Target, a DUF4143 domain-containing protein from Methanomicrobia: MDEFNKKKILTSLYNDIIARDISSRFGVSYEIAGKICQLMITNCAGEYSFNSIAKAAHIAVETAQKYIDYLNESLLIMDLSLYSHKLKTQFKQNKKTYTVDTGLRNSVSFRFAPDMGKLAENMVFLELKRSGDDVYYWKSKGGFEVDFVIKRGHQIHTLLQVSWDVRNEKTRLREERSLCHACKEFGITSAMILSEINEEIVRRDGITVTYYPLWKWLLRI

Starting design, a 65-residue minibinder: VTDEEAARALRDLLPPFGEGFAGWAEANGVDPDDPEVLRRYRRLYIDDPAGYAAALIRELRERVS

Here is the predicted structure of the unmutated complex.
Amino acid sequence: MDEFNKKKILTSLYNDIIARDISSRFGVSYEIAGKICQLMITNCAGEYSFNSIAKAAHIAVETAQKYIDYLNESLLIMDLSLYSHKLKTQFKQNKKTYTVDTGLRNSVSFRFAPDMGKLAENMVFLELKRSGDDVYYWKSKGGFEVDFVIKRGHQIHTLLQVSWDVRNEKTRLREERSLCHACKEFGITSAMILSEINEEIVRRDGITVTYYPLWKWLLRI
Amino acid sequence: VTDEEAARALRDLLPPFGEGFAGWAEANGVDPDDPEVLRRYRRLYIDDPAGYAAALIRELRERVS
């Protein structure tokens, strides 16, 4: 099957899911639901706000929130919440979104270049959900970010960063610094970076950062 | 299989252009234009995120072993 026909079929799949799972099920606009879903899937592994989606879709913020809730209920998208102790700010804060089949992202994005880092991050999200972990992301006031904060009970168990290409020294330093800041905030001394192939241990500011290949992590090696 | 070959296998399985439904239909020898095929894919994977993740990991394990 040629690539053009594969893309057409995937677009048809996407449209049928929107029509049946959202528009018919909830009695809402097919066109608005499709537009919001496309915006969300295109921004896979990225932050969004209800306001940014509402602006892009030319709709009210309350409408965007309603449709995004429907998309989450249908499992077309899956939100990741920011780790925070403040309930009120959690309801208003940005979220990250992931998809089940990232191939749908490739089919509905009109200007999509491969981003292996985001695809890898999405796969890590799916595996964490499959294993049943309580998962959040974290950001500091200074703009440091950790992709996945894994909570077990009331304790932070694991910090995971997904950094697909770690050959760039600037990228390595930023990821390690972000993990060190998070470790100090949570009172833990170790964190992991999942990458394409790197396997090494780096010690920084009393924190042990382990680079581990994503393929080994997925296979439980 | 070498670590580099295993990492490449994962890179090829992470959804490149055409991974999703079209790739599944080709692998299973089914007509992707058949509405029943679409409903089956949706039931097996879209409605089951854990099943999708498990299927990808199973394929990775086969390529690595």

The binder's first and fourth helices lay against a largely hydrophobic target surface that included M116, M123, W164, W215 and L218. Its second and third helices faced target I9 and L13 and the charged D16, R20, D21 and D101. All structures and outcomes described here were computed, and none was measured in the laboratory. Each candidate was compared with the reference, the best design up to that point.

## Candidate 1: position 14

The edit was L to A at position 14, in the first helix, where leucine touched target M116, A120, M123 and W164. Compared with the reference, it was predicted to reduce affinity and was not kept. Of these partners, alanine reached only M116, probably leaving a hydrophobic hollow unfilled.

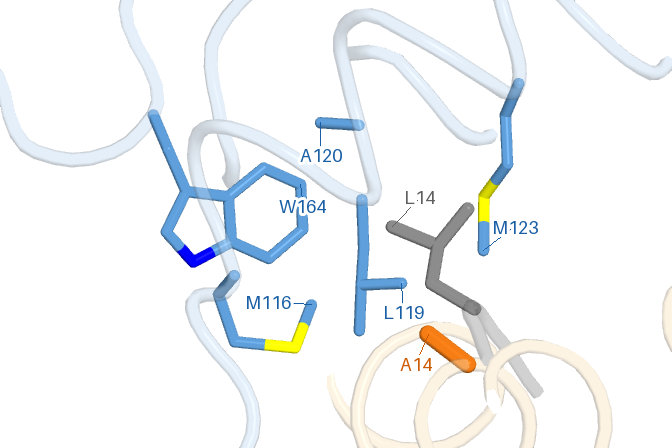
L to A at position 14 beside target M116, A120, M123 and W164, with the old side chain gray, the new one orange and target residues blue. The close-ups each come from a single predicted structure, whose polar contacts are dashed; only those that persist from model to model count as bonds in the text.

## Candidate 2: position 56

In the fourth helix, L to F at position 56 replaced a leucine resting on target M123. With this edit, the target was expected to be held more tightly, and the candidate became the reference. Phenylalanine retained M123 and also reached L218, suggesting that the larger ring bridged the two nonpolar side chains.

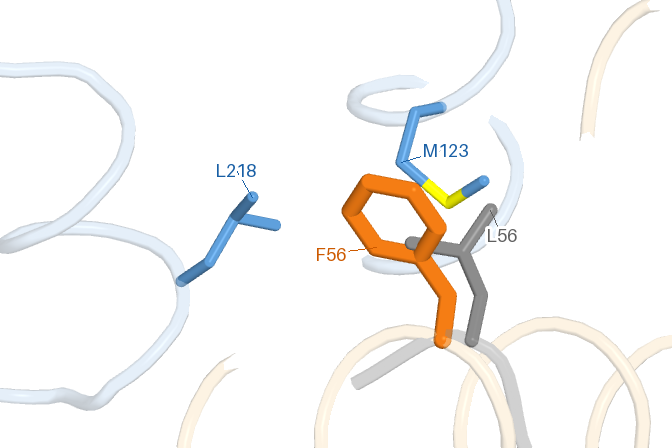
L to F at position 56, with target M123 and L218.

## Candidate 3: position 21

F to Y at position 21 altered a second-helix residue that touched target I9 and L13 and hydrogen-bonded to D101 through its backbone. The edit produced no net change in modelled binding and was not kept. Tyrosine made the same contacts, so its ring apparently did the same work while the hydroxyl added little.

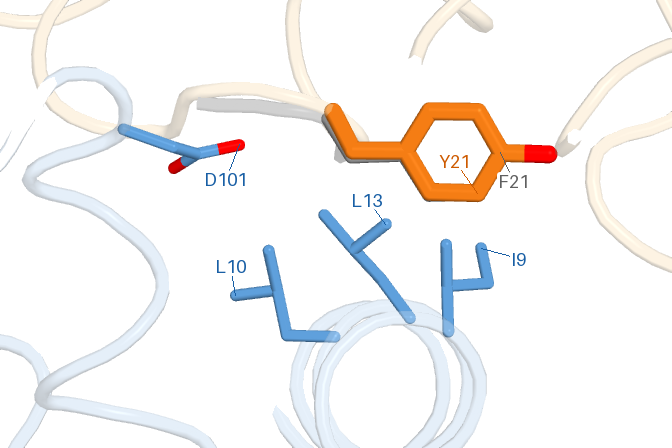
F to Y at position 21, with target I9, L13 and D101.

## Candidate 4: position 64

Near the end of the fourth helix, V to A at position 64 shortened a side chain lying against target W215 and L219. The edit was computed to be binding-neutral, and the reference stood. Alanine only grazed L219, which implied that valine's contacts contributed little.

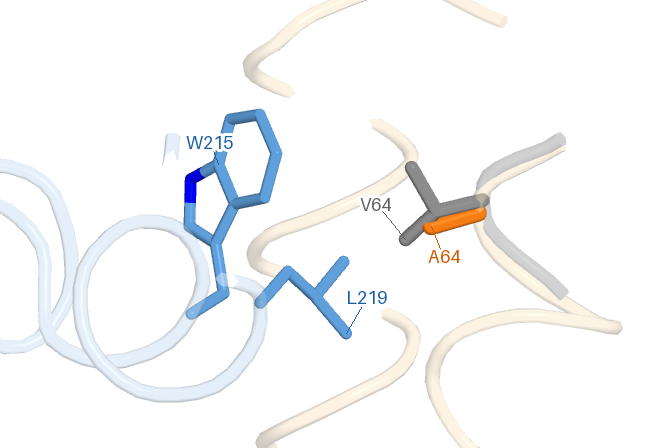
V to A at position 64, with target W215 and L219.

## Candidate 5: positions 18, 42 and 52

This candidate combined G to A at position 18, R to K at position 42 and Y to E at position 52. The glycine's backbone hydrogen-bonded to target T102 and G103. The third-helix arginine touched target L13 and I17 and formed salt bridges with D16 and D21, close to R20. The fourth-helix tyrosine lay on target V100 and L126.

Predicted binding got worse, and the edits were discarded. Alanine lost the T102 bond but reached L119, and lysine kept only the D21 bridge. Glutamate gave up the tyrosine's packing and sat near the like-charged D101, a plausible penalty, although no edit was isolated.

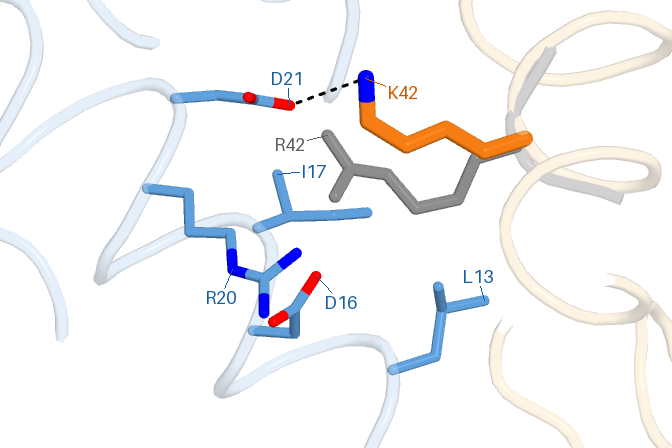
R to K at position 42, with target D16, R20 and D21.

## Candidate 6: positions 7, 14 and 19

The edits were A to V at position 7, L to W at position 14 and E to I at position 19. Alanine had touched target E196 and I197, leucine had sat among M116, L119, A120 and W164, and glutamate had formed a salt bridge with K6.

Together they were predicted to reduce affinity sharply and were dropped. Valine kept alanine's partners, tryptophan added M123 and L214, and isoleucine made no lasting contact. Binder D3 also lost its hold on target W215 and K216, so the extra bulk may have displaced the first helix.

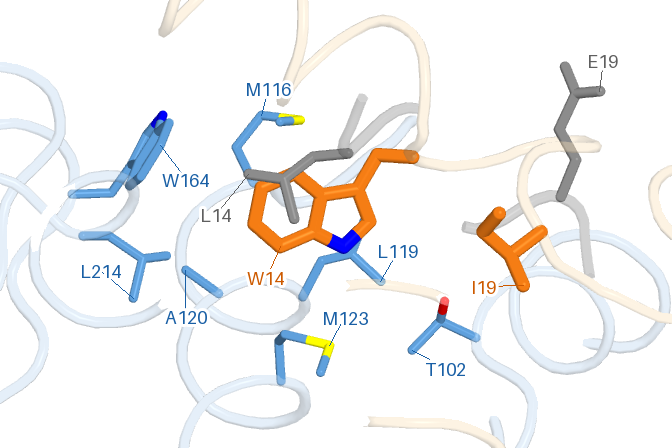
L to W at position 14 and E to I at position 19, with target M116, M123, W164 and L214.

## Candidate 7: position 11

R to K at position 11 exchanged a first-helix residue that lay along target M116 and W164 and formed a salt bridge with E196. Were it adopted, the target was expected to be held about equally tightly, so the reference remained. Lysine preserved these interactions, suggesting that either long, positively charged side chain would serve.

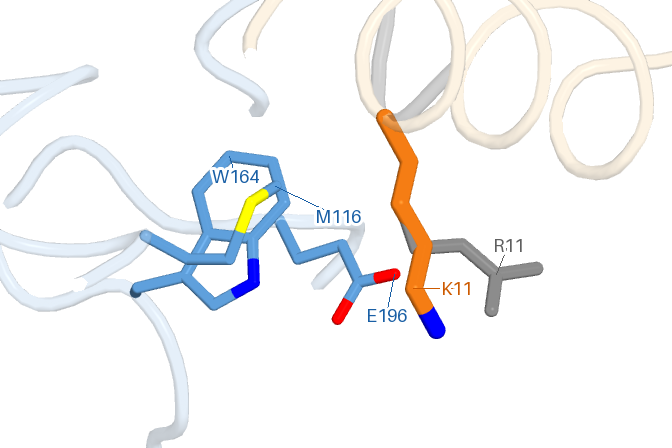
R to K at position 11, with target M116, W164 and E196.

## Candidate 8: position 56

F to V at position 56 removed the ring spanning target M123 and L218. It produced a loss in predicted binding, and phenylalanine stayed. Valine, like the original leucine, touched only M123, supporting the inference that this position rewarded reach.

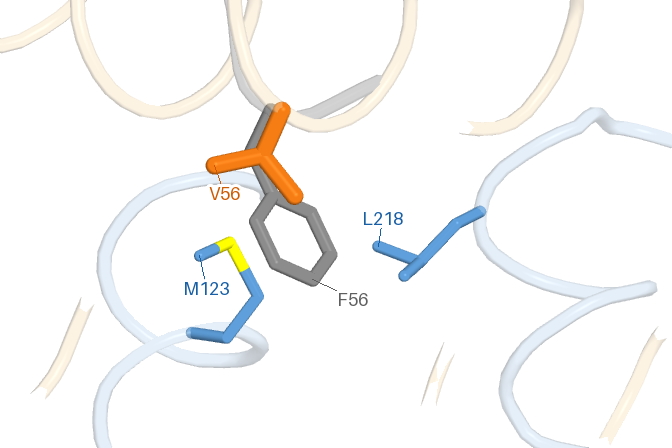
F to V at position 56, with target M123 and L218.

## Candidate 9: positions 7, 19 and 26

A to I at position 7 accompanied E to V at position 19 and E to V at position 26. Alanine had contacted target E196 and I197, binder E19 had paired with target K6, and binder E26 had hydrogen-bonded to the backbone of target M1.

In the model, the combination strongly disfavored binding, and it was set aside. Isoleucine kept alanine's partners, V19 had no stable contact, and V26 touched target M1 and K6 without the hydrogen bond. As in candidate 6, position 7 had grown and the K6 salt bridge had gone, and either could have mattered.

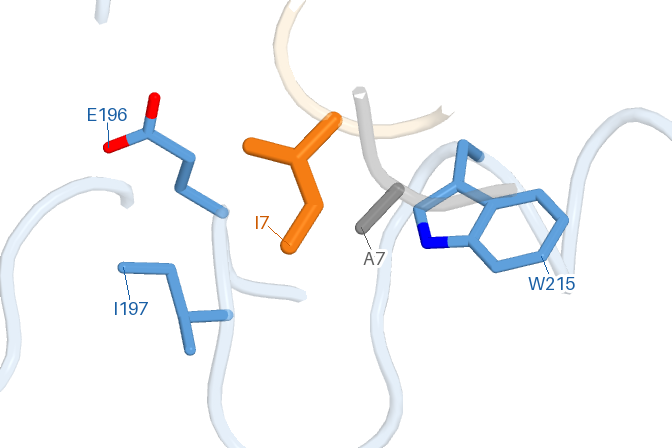
A to I at position 7, with target E196, I197 and W215.

## Candidate 10: position 42

R to N at position 42 replaced the arginine that touched target L13 and I17 and paired with D16 and D21. Computed binding got worse, and the edit was not kept. Asparagine merely brushed I17 and R20. Short and neutral, it formed no salt bridge, which probably explained the loss.

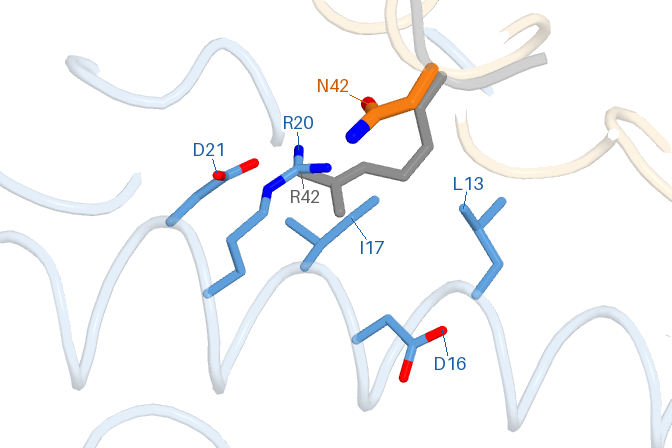
R to N at position 42, with target D16, I17, R20 and D21.

## Candidate 11: positions 6, 10 and 41

The edits were A to L at position 6, L to I at position 10 and Y to F at position 41. Alanine had touched target W215, and leucine W164, L214 and W215. The third-helix tyrosine had contacted target L13 and hydrogen-bonded to D101.

The set was predicted to reduce affinity greatly and was discarded. The new leucine still met W215, but isoleucine lost L214, and phenylalanine, lacking a hydroxyl, lost the D101 bond and most of its packing. Both altered first-helix fit and the missing bond were possible causes.

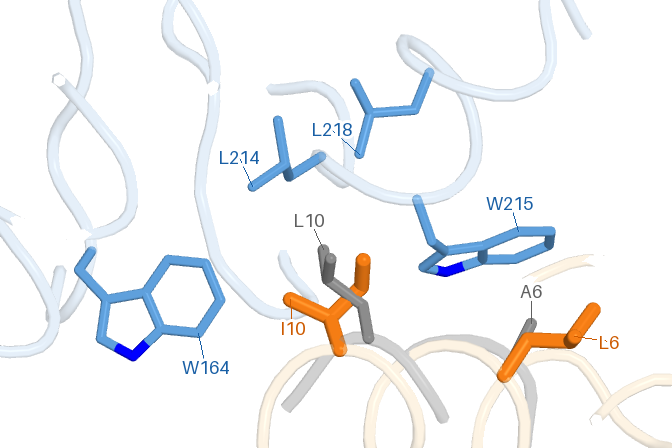
L to I at position 10 and A to L at position 6, with target W164, L214 and W215.

## Candidate 12: position 57

I to L at position 57 changed a fourth-helix residue lying against target E127. With it, the target was expected to be held about as tightly as before, and the reference was retained. Leucine touched L218 instead, while binder F56 lost that contact, so the packing seemed merely redistributed.

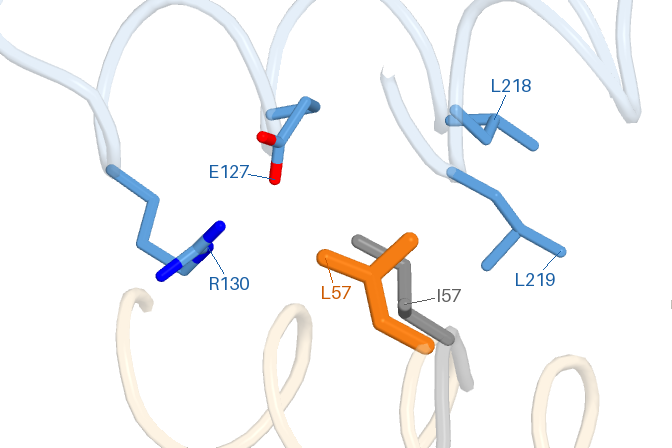
I to L at position 57, with target E127 and L218.

## Candidate 13: positions 15, 38 and 42

This candidate joined P to L at position 15, L to Q at position 38 and R to K at position 42. The first-helix proline had touched target M116, and the third-helix leucine L13 and D16. Arginine had contacted L13 and I17 and paired with D16 and D21.

The edits produced a gain in predicted binding, and all were carried into the new reference. L15 reached target P114 as well as M116, Q38 kept L13, and K42 kept I17 and the D21 bridge. Wider nonpolar coverage at position 15 and a more polar residue near D16 may have helped, but credit could not be assigned. Lysine at position 42 had also appeared in the lower-ranked candidate 5.

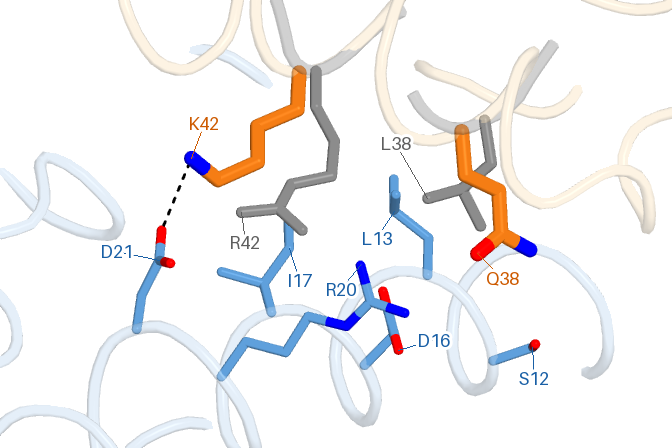
R to K at position 42 and L to Q at position 38, with target L13, D16, I17 and D21.

## Candidate 14: positions 10, 15 and 21

L to Q at position 10 came with L to A at position 15 and F to H at position 21. The old residues had touched, respectively, target W164, L214 and W215; P114 and M116; and I9, L13 and D101.

The combination was computed to disfavor binding and was dropped. Glutamine kept its neighbours and added hydrogen bonds to the backbone of target E196 and W215. Alanine scarcely reached M116, and histidine gained target L10 but lost the D101 bond. The new bonds apparently did not repay the reduced hydrophobic character.

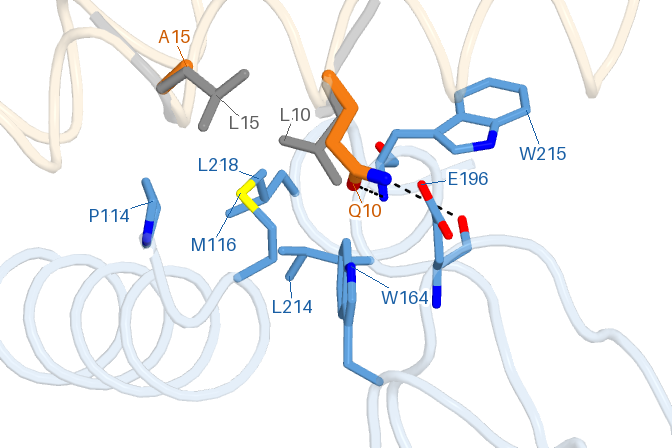
L to Q at position 10 and L to A at position 15, with target P114, M116, W164 and W215.

## Candidate 15: position 64

V to R at position 64 replaced the valine beside target W215 and L219. Predicted binding got far worse, and valine stayed. Arginine retained only W215, and distant contacts also disappeared, including that of binder L15 with target P114. Since alanine had been tolerated, added bulk or charge was a likelier cause than lost packing, though the contacts did not explain so large a drop.

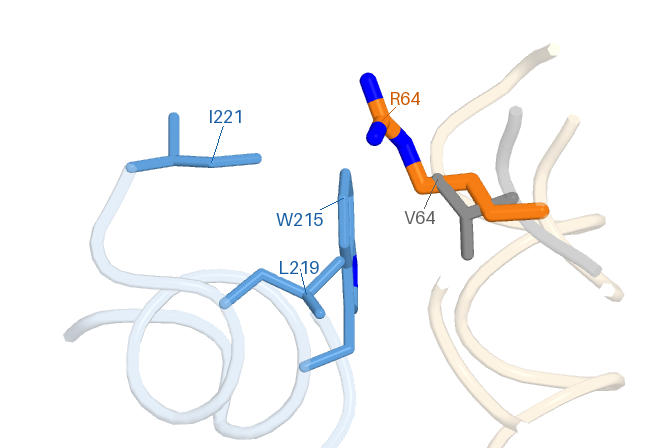
V to R at position 64, with target W215, L219 and I221.

## Candidate 16: position 21

F to H at position 21, now alone, replaced the ring lying on target I9 and L13. It was predicted to reduce affinity and was not kept. Histidine retained L13 and the backbone bond to D101 but lost I9. Its smaller, more polar ring probably covered this patch less well than phenylalanine or tyrosine.

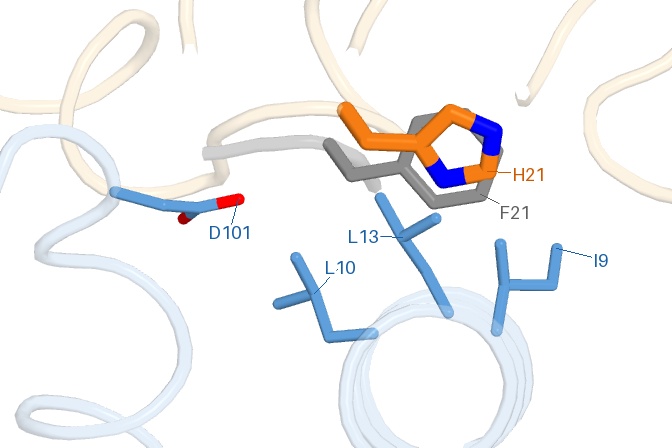
F to H at position 21, with target I9, L13 and D101.

## The resulting design

Candidate 13 was the best overall, with a confidently modelled interface and far better predicted binding than the starting design. It carried P to L at position 15, L to Q at position 38, R to K at position 42 and L to F at position 56.

Final sequence: VTDEEAARALRDLLLPFGEGFAGWAEANGVDPDDPEVQRRYKRLYIDDPAGYAAAFIRELRERVS

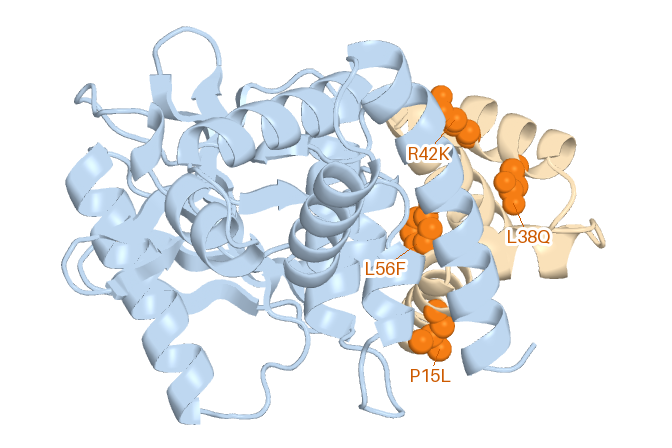
The final complex, with the target pale blue, the binder pale orange and the side chains that differ from the start as orange spheres.

The predictions favored a hydrophobic interface built on leucine at binder position 14, against target M116 and W164, and phenylalanine at position 56, across M123 and L218. At position 21 they favored phenylalanine or tyrosine over target I9 and L13. Long, positive side chains suited position 42, facing target D21, and position 11, facing E196. Evidence from combined edits alone pointed to keeping alanine at 6 and 7, leucine at 10 and 15, glutamate at 19, and tyrosine at 41 and 52.

The predictions disfavored shrinking position 14 or 56, histidine at 21, asparagine at 42 and, most strongly among single edits, arginine at 64, where a small nonpolar residue sufficed.